Nanobody variants against a bacterial ribonuclease P protein

The target was the protein component of bacterial ribonuclease P: MLPRHERLRRRKDFLACYQEGKTYAQAHLVLYVRPQASGRRFGFVVGKKVGKAVVRNRVKRRLRAACRECLPNLSDGFDAVFVARKNAAEADYHQLLREMQSLFQSAKVWKVSAEP

The starting nanobody was: QVQLVESGGGMVQPGGSLRLSCAASGFTFSDYNMSWVRRAPGKGPEWVSVILDDGDITSYADSVEGRFTISRDNAKNTLYLQMNSLKPEDTALYYCARLPRRPGESGADYWGQGTQVTVSS

Predicted complex (target, then binder):
Amino acid sequence: MLPRHERLRRRKDFLACYQEGKTYAQAHLVLYVRPQASGRRFGFVVGKKVGKAVVRNRVKRRLRAACRECLPNLSDGFDAVFVARKNAAEADYHQLLREMQSLFQSAKVWKVSAEP
Amino acid sequence: QVQLVESGGGMVQPGGSLRLSCAASGFTFSDYNMSWVRRAPGKGPEWVSVILDDGDITSYADSVEGRFTISRDNAKNTLYLQMNSLKPEDTALYYCARLPRRPGESGADYWGQGTQVTVSS
């Protein structure tokens, strides 16, 4: 589970990410990121084209778990919304995690650590 | 050349309804997220609603939530805004806006000329 203060809840915050945020895409996921003064908050959206409610809930749980694995590597100061593409239920957990990592890197919110 | 042409504005009494349309051409409409933006007299632009490229996911400003419905018909290259329970404060010039799809870009990259909506007694 993500900490309560790192969850996007308000519809206006999702709207802001779609309108003001920068967009990044992978095969199964799209990421919208907008800057914030401090903190970080995450939203996960799985539309009806992905499947029935059981399928959508499973995909959403996988995205939350993948995001939790990424948290130690992420910087601060942004809101992020992940939107599942219609084929997201076909990807396994590790594919979703790799795509999420790549999206965070493209959005420049993945912390740069000492390389070799 | 990207073209966005809004229509369907007009004068209506409070509590009335209008349906706005935006005809899109010059690009692959189904690849782009779309938005409605309005500019009331003497005010800056206000984001009203967004709809993602597949038409499944929508979002609204608090001021119009529950009264306005954004939709799209990708086969007809047309964006819509159904406006119900209109109030005088909805009086504005309404623009159809295309959101960029290039990685790392944000905001609207193309706008139409707008259609006037006037809500008055």

All structures here were computed, and every shift in binding is a model's assessment of the interface, not a measurement.

The first candidate was D54P/S106N, numbering each chain sequentially. In the binder's CDR2, D54 lay against target K49 and hydrogen-bonded to it through its own backbone, while S106 in CDR3 rested on target G21 and K22. The pair was predicted to diminish binding, so the starting nanobody remained the parent sequence. No reliable pose emerged. Proline may have distorted CDR2, but this candidate could not separate the two changes.

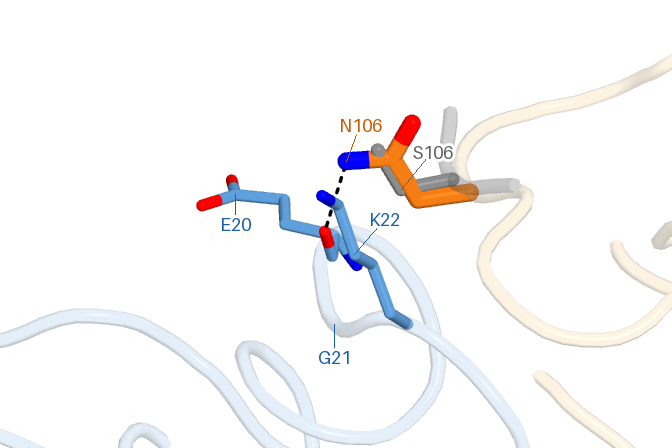
S106N beside target E20, G21 and K22, with the old side chain gray, the new one orange and target residues blue. Dashes in these pictures mark polar contacts in a single prediction; the description keeps to bonds found in a majority of the models.

Next came D54Q/S59M, both in CDR2. Besides altering the contact with target K49, it replaced a serine that hydrogen-bonded to the backbone of target R11 and L15 and leaned on L15 and Y18. This too was predicted to diminish binding and was dropped. The complex was too uncertain to read. Methionine cannot reproduce serine's hydroxyl bonds, though losing D54 may also have mattered.

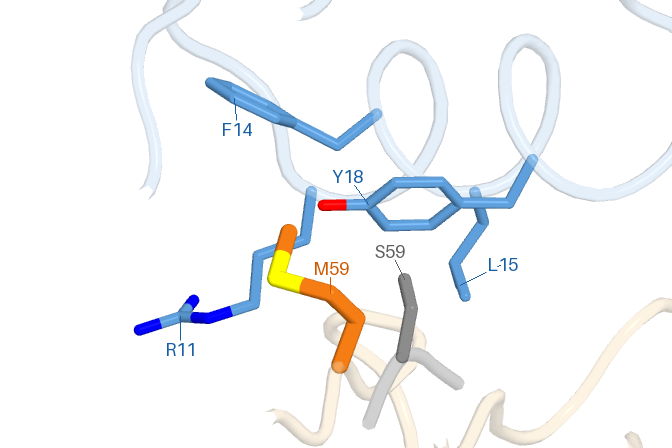
S59M with target R11, F14, L15 and Y18.

P103Q changed a CDR3 proline that only grazed target T23. It was predicted to boost binding and entered the parent sequence. The glutamine lay against target Y24 and hydrogen-bonded to the backbone of A25. A longer, more flexible polar residue probably made better use of this target strand.

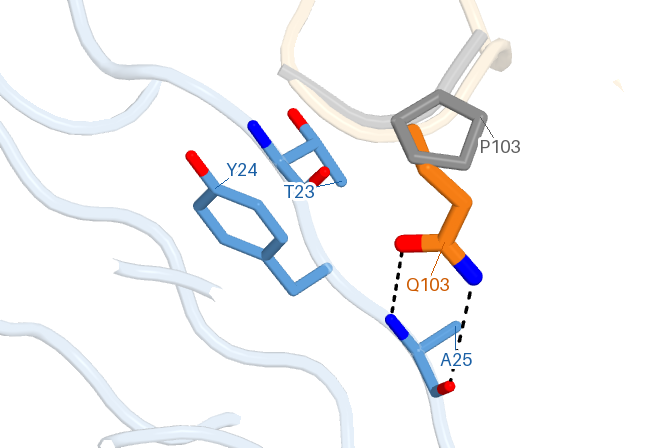
P103Q next to target T23, Y24 and A25.

One position along, G104D replaced a glycine whose backbone hydrogen-bonded to that of target T23. Predicted binding was sharply diminished, and the glycine stayed. The model could not place this binder with confidence. Such close backbone pairing may leave little room for a side chain, or require a conformation that favors glycine.

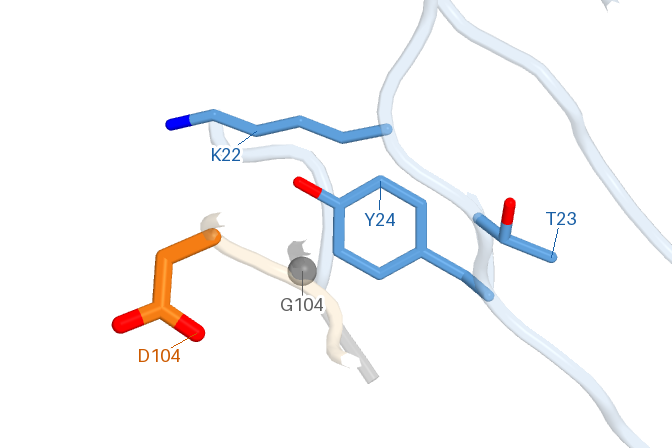
G104D with target K22, T23 and Y24.

Q103D revisited the glutamine that touched target Y24 and bonded to the backbone of A25. Binding was predicted to stay about level, and the parent sequence kept Q103. Aspartate made the same contacts, suggesting that the earlier gain owed more to a polar residue, or to removing proline, than to glutamine's length.

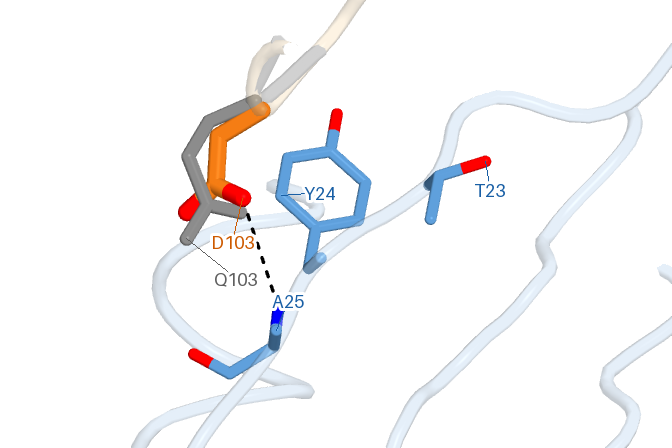
Q103D alongside target T23, Y24 and A25.

S106N then appeared alone, replacing the serine that rested on target G21 and K22. It left predicted binding essentially unchanged and was not kept. Asparagine added contact with target E20, including a hydrogen bond to its backbone, without evident benefit. This pointed to D54P as the likelier problem in the first candidate, although the parent sequence had since changed.

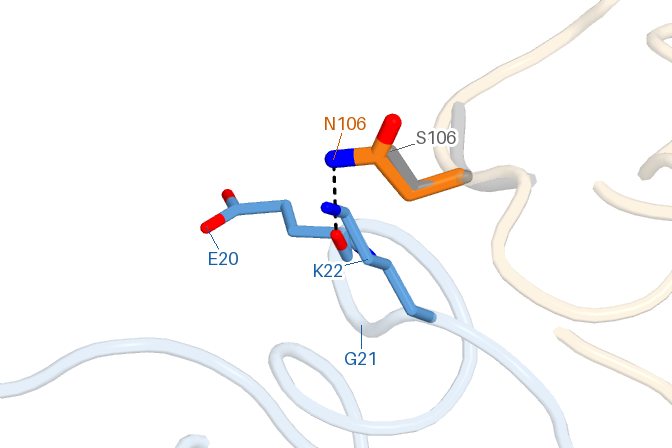
S106N near target E20, G21 and K22.

Back in CDR2, D56N altered an aspartate that sat against target G47 and K48 and hydrogen-bonded to the K48 backbone. The change was predicted to diminish binding greatly and was discarded. There was no trustworthy pose to inspect. Since asparagine is similar in shape but neutral, the negative charge probably mattered beside target K48 and K49.

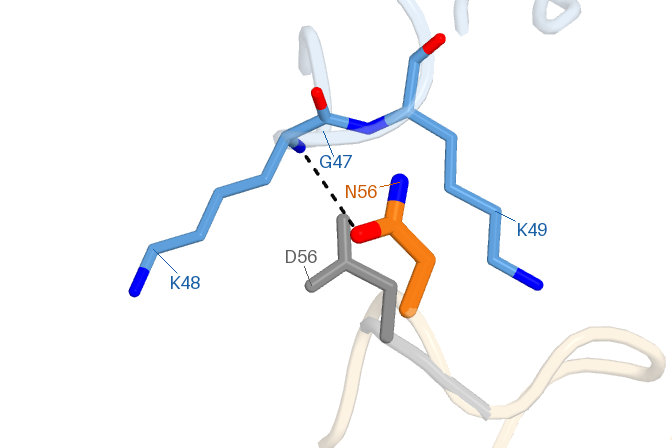
D56N with target G47, K48 and K49.

L99G/G107L changed two CDR3 residues that met target Q19, the leucine by packing and the glycine through a hydrogen bond between backbones. The prediction was for much diminished binding, so neither change survived. No dependable complex formed in the model. Removing one side chain may have cost support, while adding the other may have crowded the target.

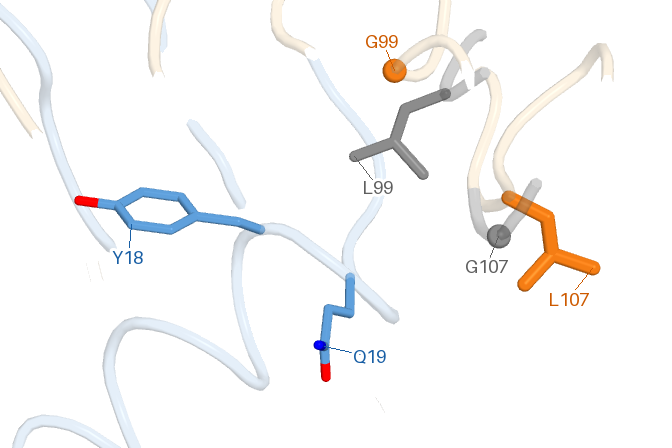
L99G/G107L around target Y18 and Q19.

R102F exchanged a CDR3 arginine that merely brushed target T23. It was predicted to diminish binding severely, and the arginine was retained. The pose became uncertain, and so faint an original contact did not explain the loss. An effect on the loop's shape or charge was possible.

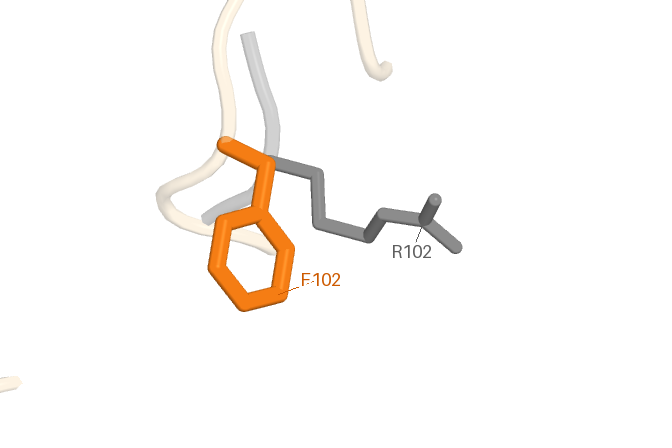
R102F, with no target residue close enough to be drawn.

P100T replaced a CDR3 proline that had no consistent contact with the target. This was predicted to boost binding strongly, and it joined P103Q in the parent sequence. The threonine itself only skimmed target T23. Elsewhere, binder S106 gained contact with target E20 and a hydrogen bond to its backbone, and binder D54 traded its backbone hydrogen bond to target K49 for a salt bridge. Releasing proline's constraint may have let CDR3, and the binder with it, settle more favorably.

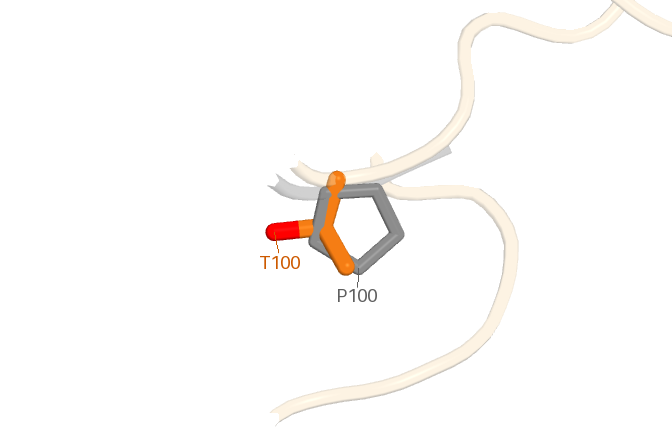
P100T, with no target residue near enough to show.

In R101N/S106G, the binder's arginine had no lasting target contact, while its serine touched target E20, G21 and K22 and bonded to the E20 backbone. Together the changes were predicted to boost binding, and both were carried forward. N101 also lacked a steady partner, G106 only brushed target Q19 through K22, and binder V50 lost contact with target Q19, so the contacts did not explain the gain. Greater loop flexibility or less positive charge near a basic target may have helped, but neither change was tested alone.

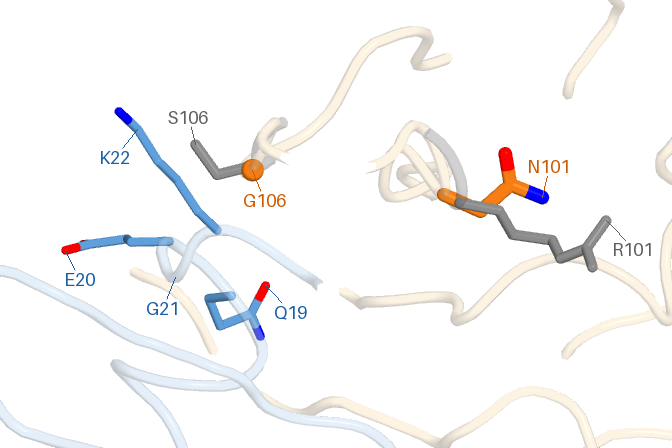
R101N/S106G with target Q19, E20, G21 and K22.

S35V/G107I changed two hydrogen-bonding partners of target Q19, the serine in CDR1 and the CDR3 glycine that bonded backbone to backbone. Predicted binding diminished steeply, and the parent sequence stood. The binder could not be positioned reliably. Valine lacks serine's hydroxyl, and isoleucine may not have fit. Both candidates with a bulky residue at binder position 107 fared badly, though each carried another change.

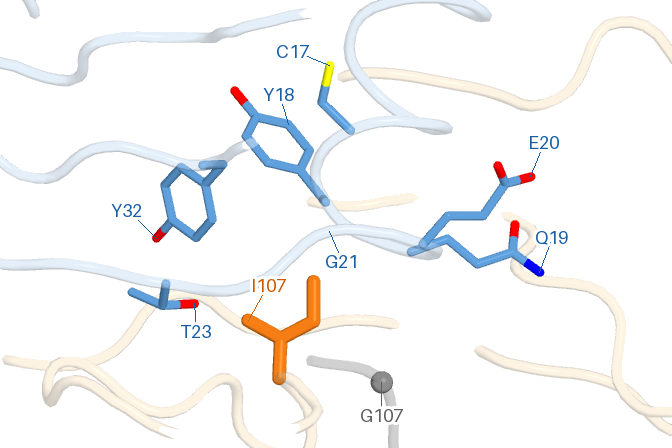
G107I among target residues including Y18, Q19, E20 and Y32.

L52F enlarged a CDR2 leucine nestled against target Y18 and V83. The model predicted little difference in binding, so leucine remained. Phenylalanine kept both contacts and reached target Y32. However, binder I57 lost target Y18, and binder S59 lost its packing against target L15 and its bond to the R11 backbone. The gain and the losses plausibly cancelled.

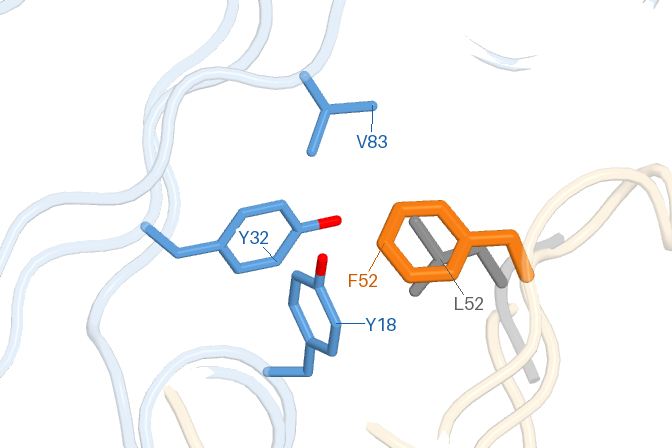
L52F against target Y18, Y32 and V83.

T100S/G106D altered two CDR3 residues with only glancing contacts, the threonine at target T23 and the glycine along target Q19 through K22. This candidate was predicted to diminish binding and was set aside. S100 still grazed T23, D106 rested on G21 and K22, and binder V50 and L99 regained contact with target Q19. Those added contacts did not account for the decline, which may have reflected a less favorable loop conformation from either change.

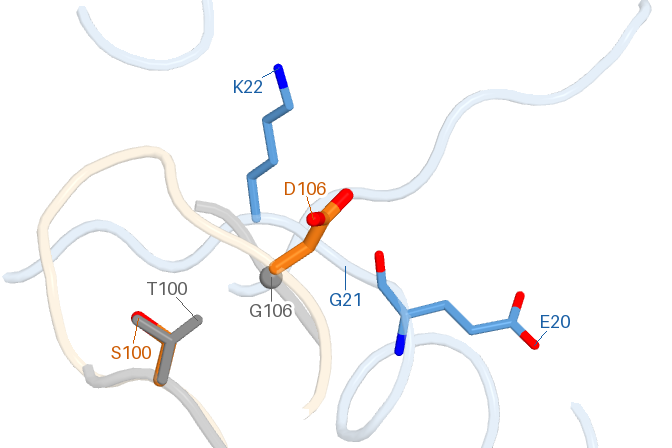
T100S/G106D with target E20, G21 and K22.

E105W replaced a CDR3 glutamate whose backbone hydrogen-bonded to that of target T23. Binding was predicted to diminish markedly, and the change was rejected. With no credible pose, the reason remained open. The large ring may have disrupted the backbone pairing, or the negative charge may have been useful near target K22.

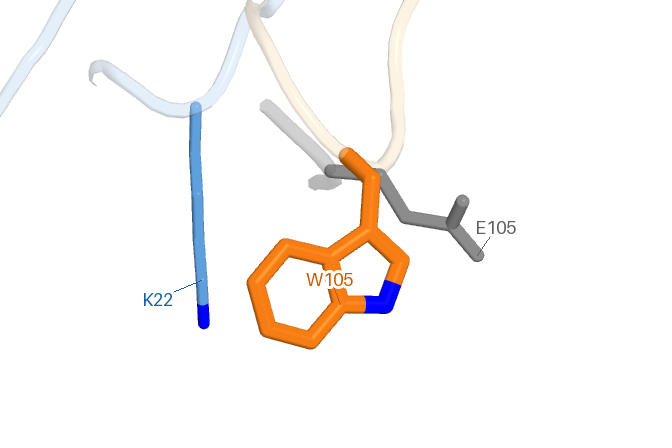
E105W beside target K22.

D56W/I57S changed neighbors in CDR2. The aspartate lay against target G47 and K48 and bonded to the backbone of K48 and K49, while the isoleucine touched target Y18, V45 and G47. The combination was predicted to diminish binding substantially and was not adopted. Tryptophan leaned on K48 without those hydrogen bonds, and serine scarcely reached V45 and G47. Binder L99 gained contact with target Q19, but that apparently could not offset the loss of both polar and hydrophobic interactions.

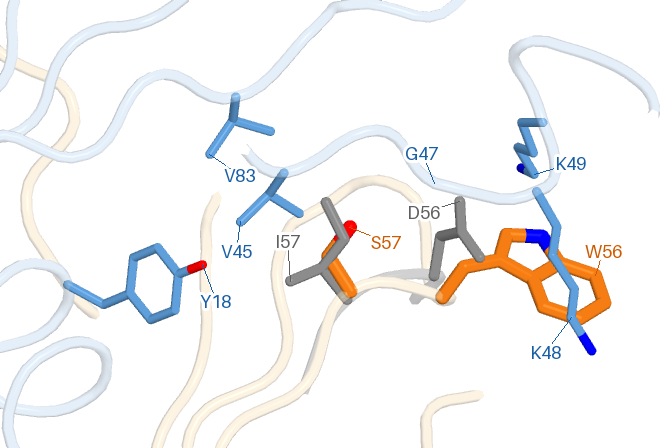
D56W/I57S with target Y18, V45, G47, K48, K49 and V83.

The best design overall carried P100T/R101N/P103Q/S106G. It had a confidently modelled interface, and its changes together were predicted to boost binding greatly over the start.

Its sequence was: QVQLVESGGGMVQPGGSLRLSCAASGFTFSDYNMSWVRRAPGKGPEWVSVILDDGDITSYADSVEGRFTISRDNAKNTLYLQMNSLKPEDTALYYCARLTNRQGEGGADYWGQGTQVTVSS

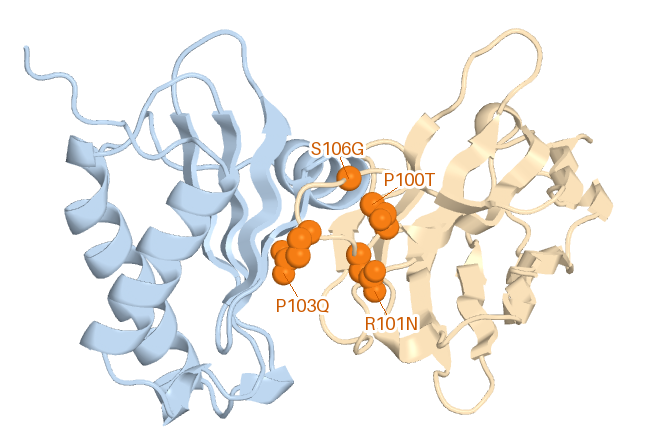
The whole final complex, with the target pale blue, the binder pale orange and side chains that differ from the start as orange spheres.

So what did this target want from a binder? In CDR2, the predictions favored hydrophobic side chains at V50, L52 and I57 over target L15, Y18, V45 and V83, with no gain from extra bulk at binder position 52. They favored aspartate at binder position 56, beside target K48 and K49, where even asparagine fared poorly. Binder D54 and S59 also seemed worth keeping, although they were changed only in pairs. Around these, binder N33 bonded to target Y32, S35 and W47 met target Q19, and E65 formed a salt bridge with target R11, though none of these was tested alone.

In CDR3, the predictions favored preserving the backbone hydrogen bonds from G104 and E105 to target T23 and from G107 to target Q19. They favored threonine over proline at binder position 100, glutamine or aspartate at 103 against target Y24 and A25, and N101 together with G106. They argued against aspartate at binder position 104, aromatic replacements for R102 or E105, and probably bulk at 107. Every predicted gain came from adjusting CDR3 around its backbone contacts while leaving those contacts intact.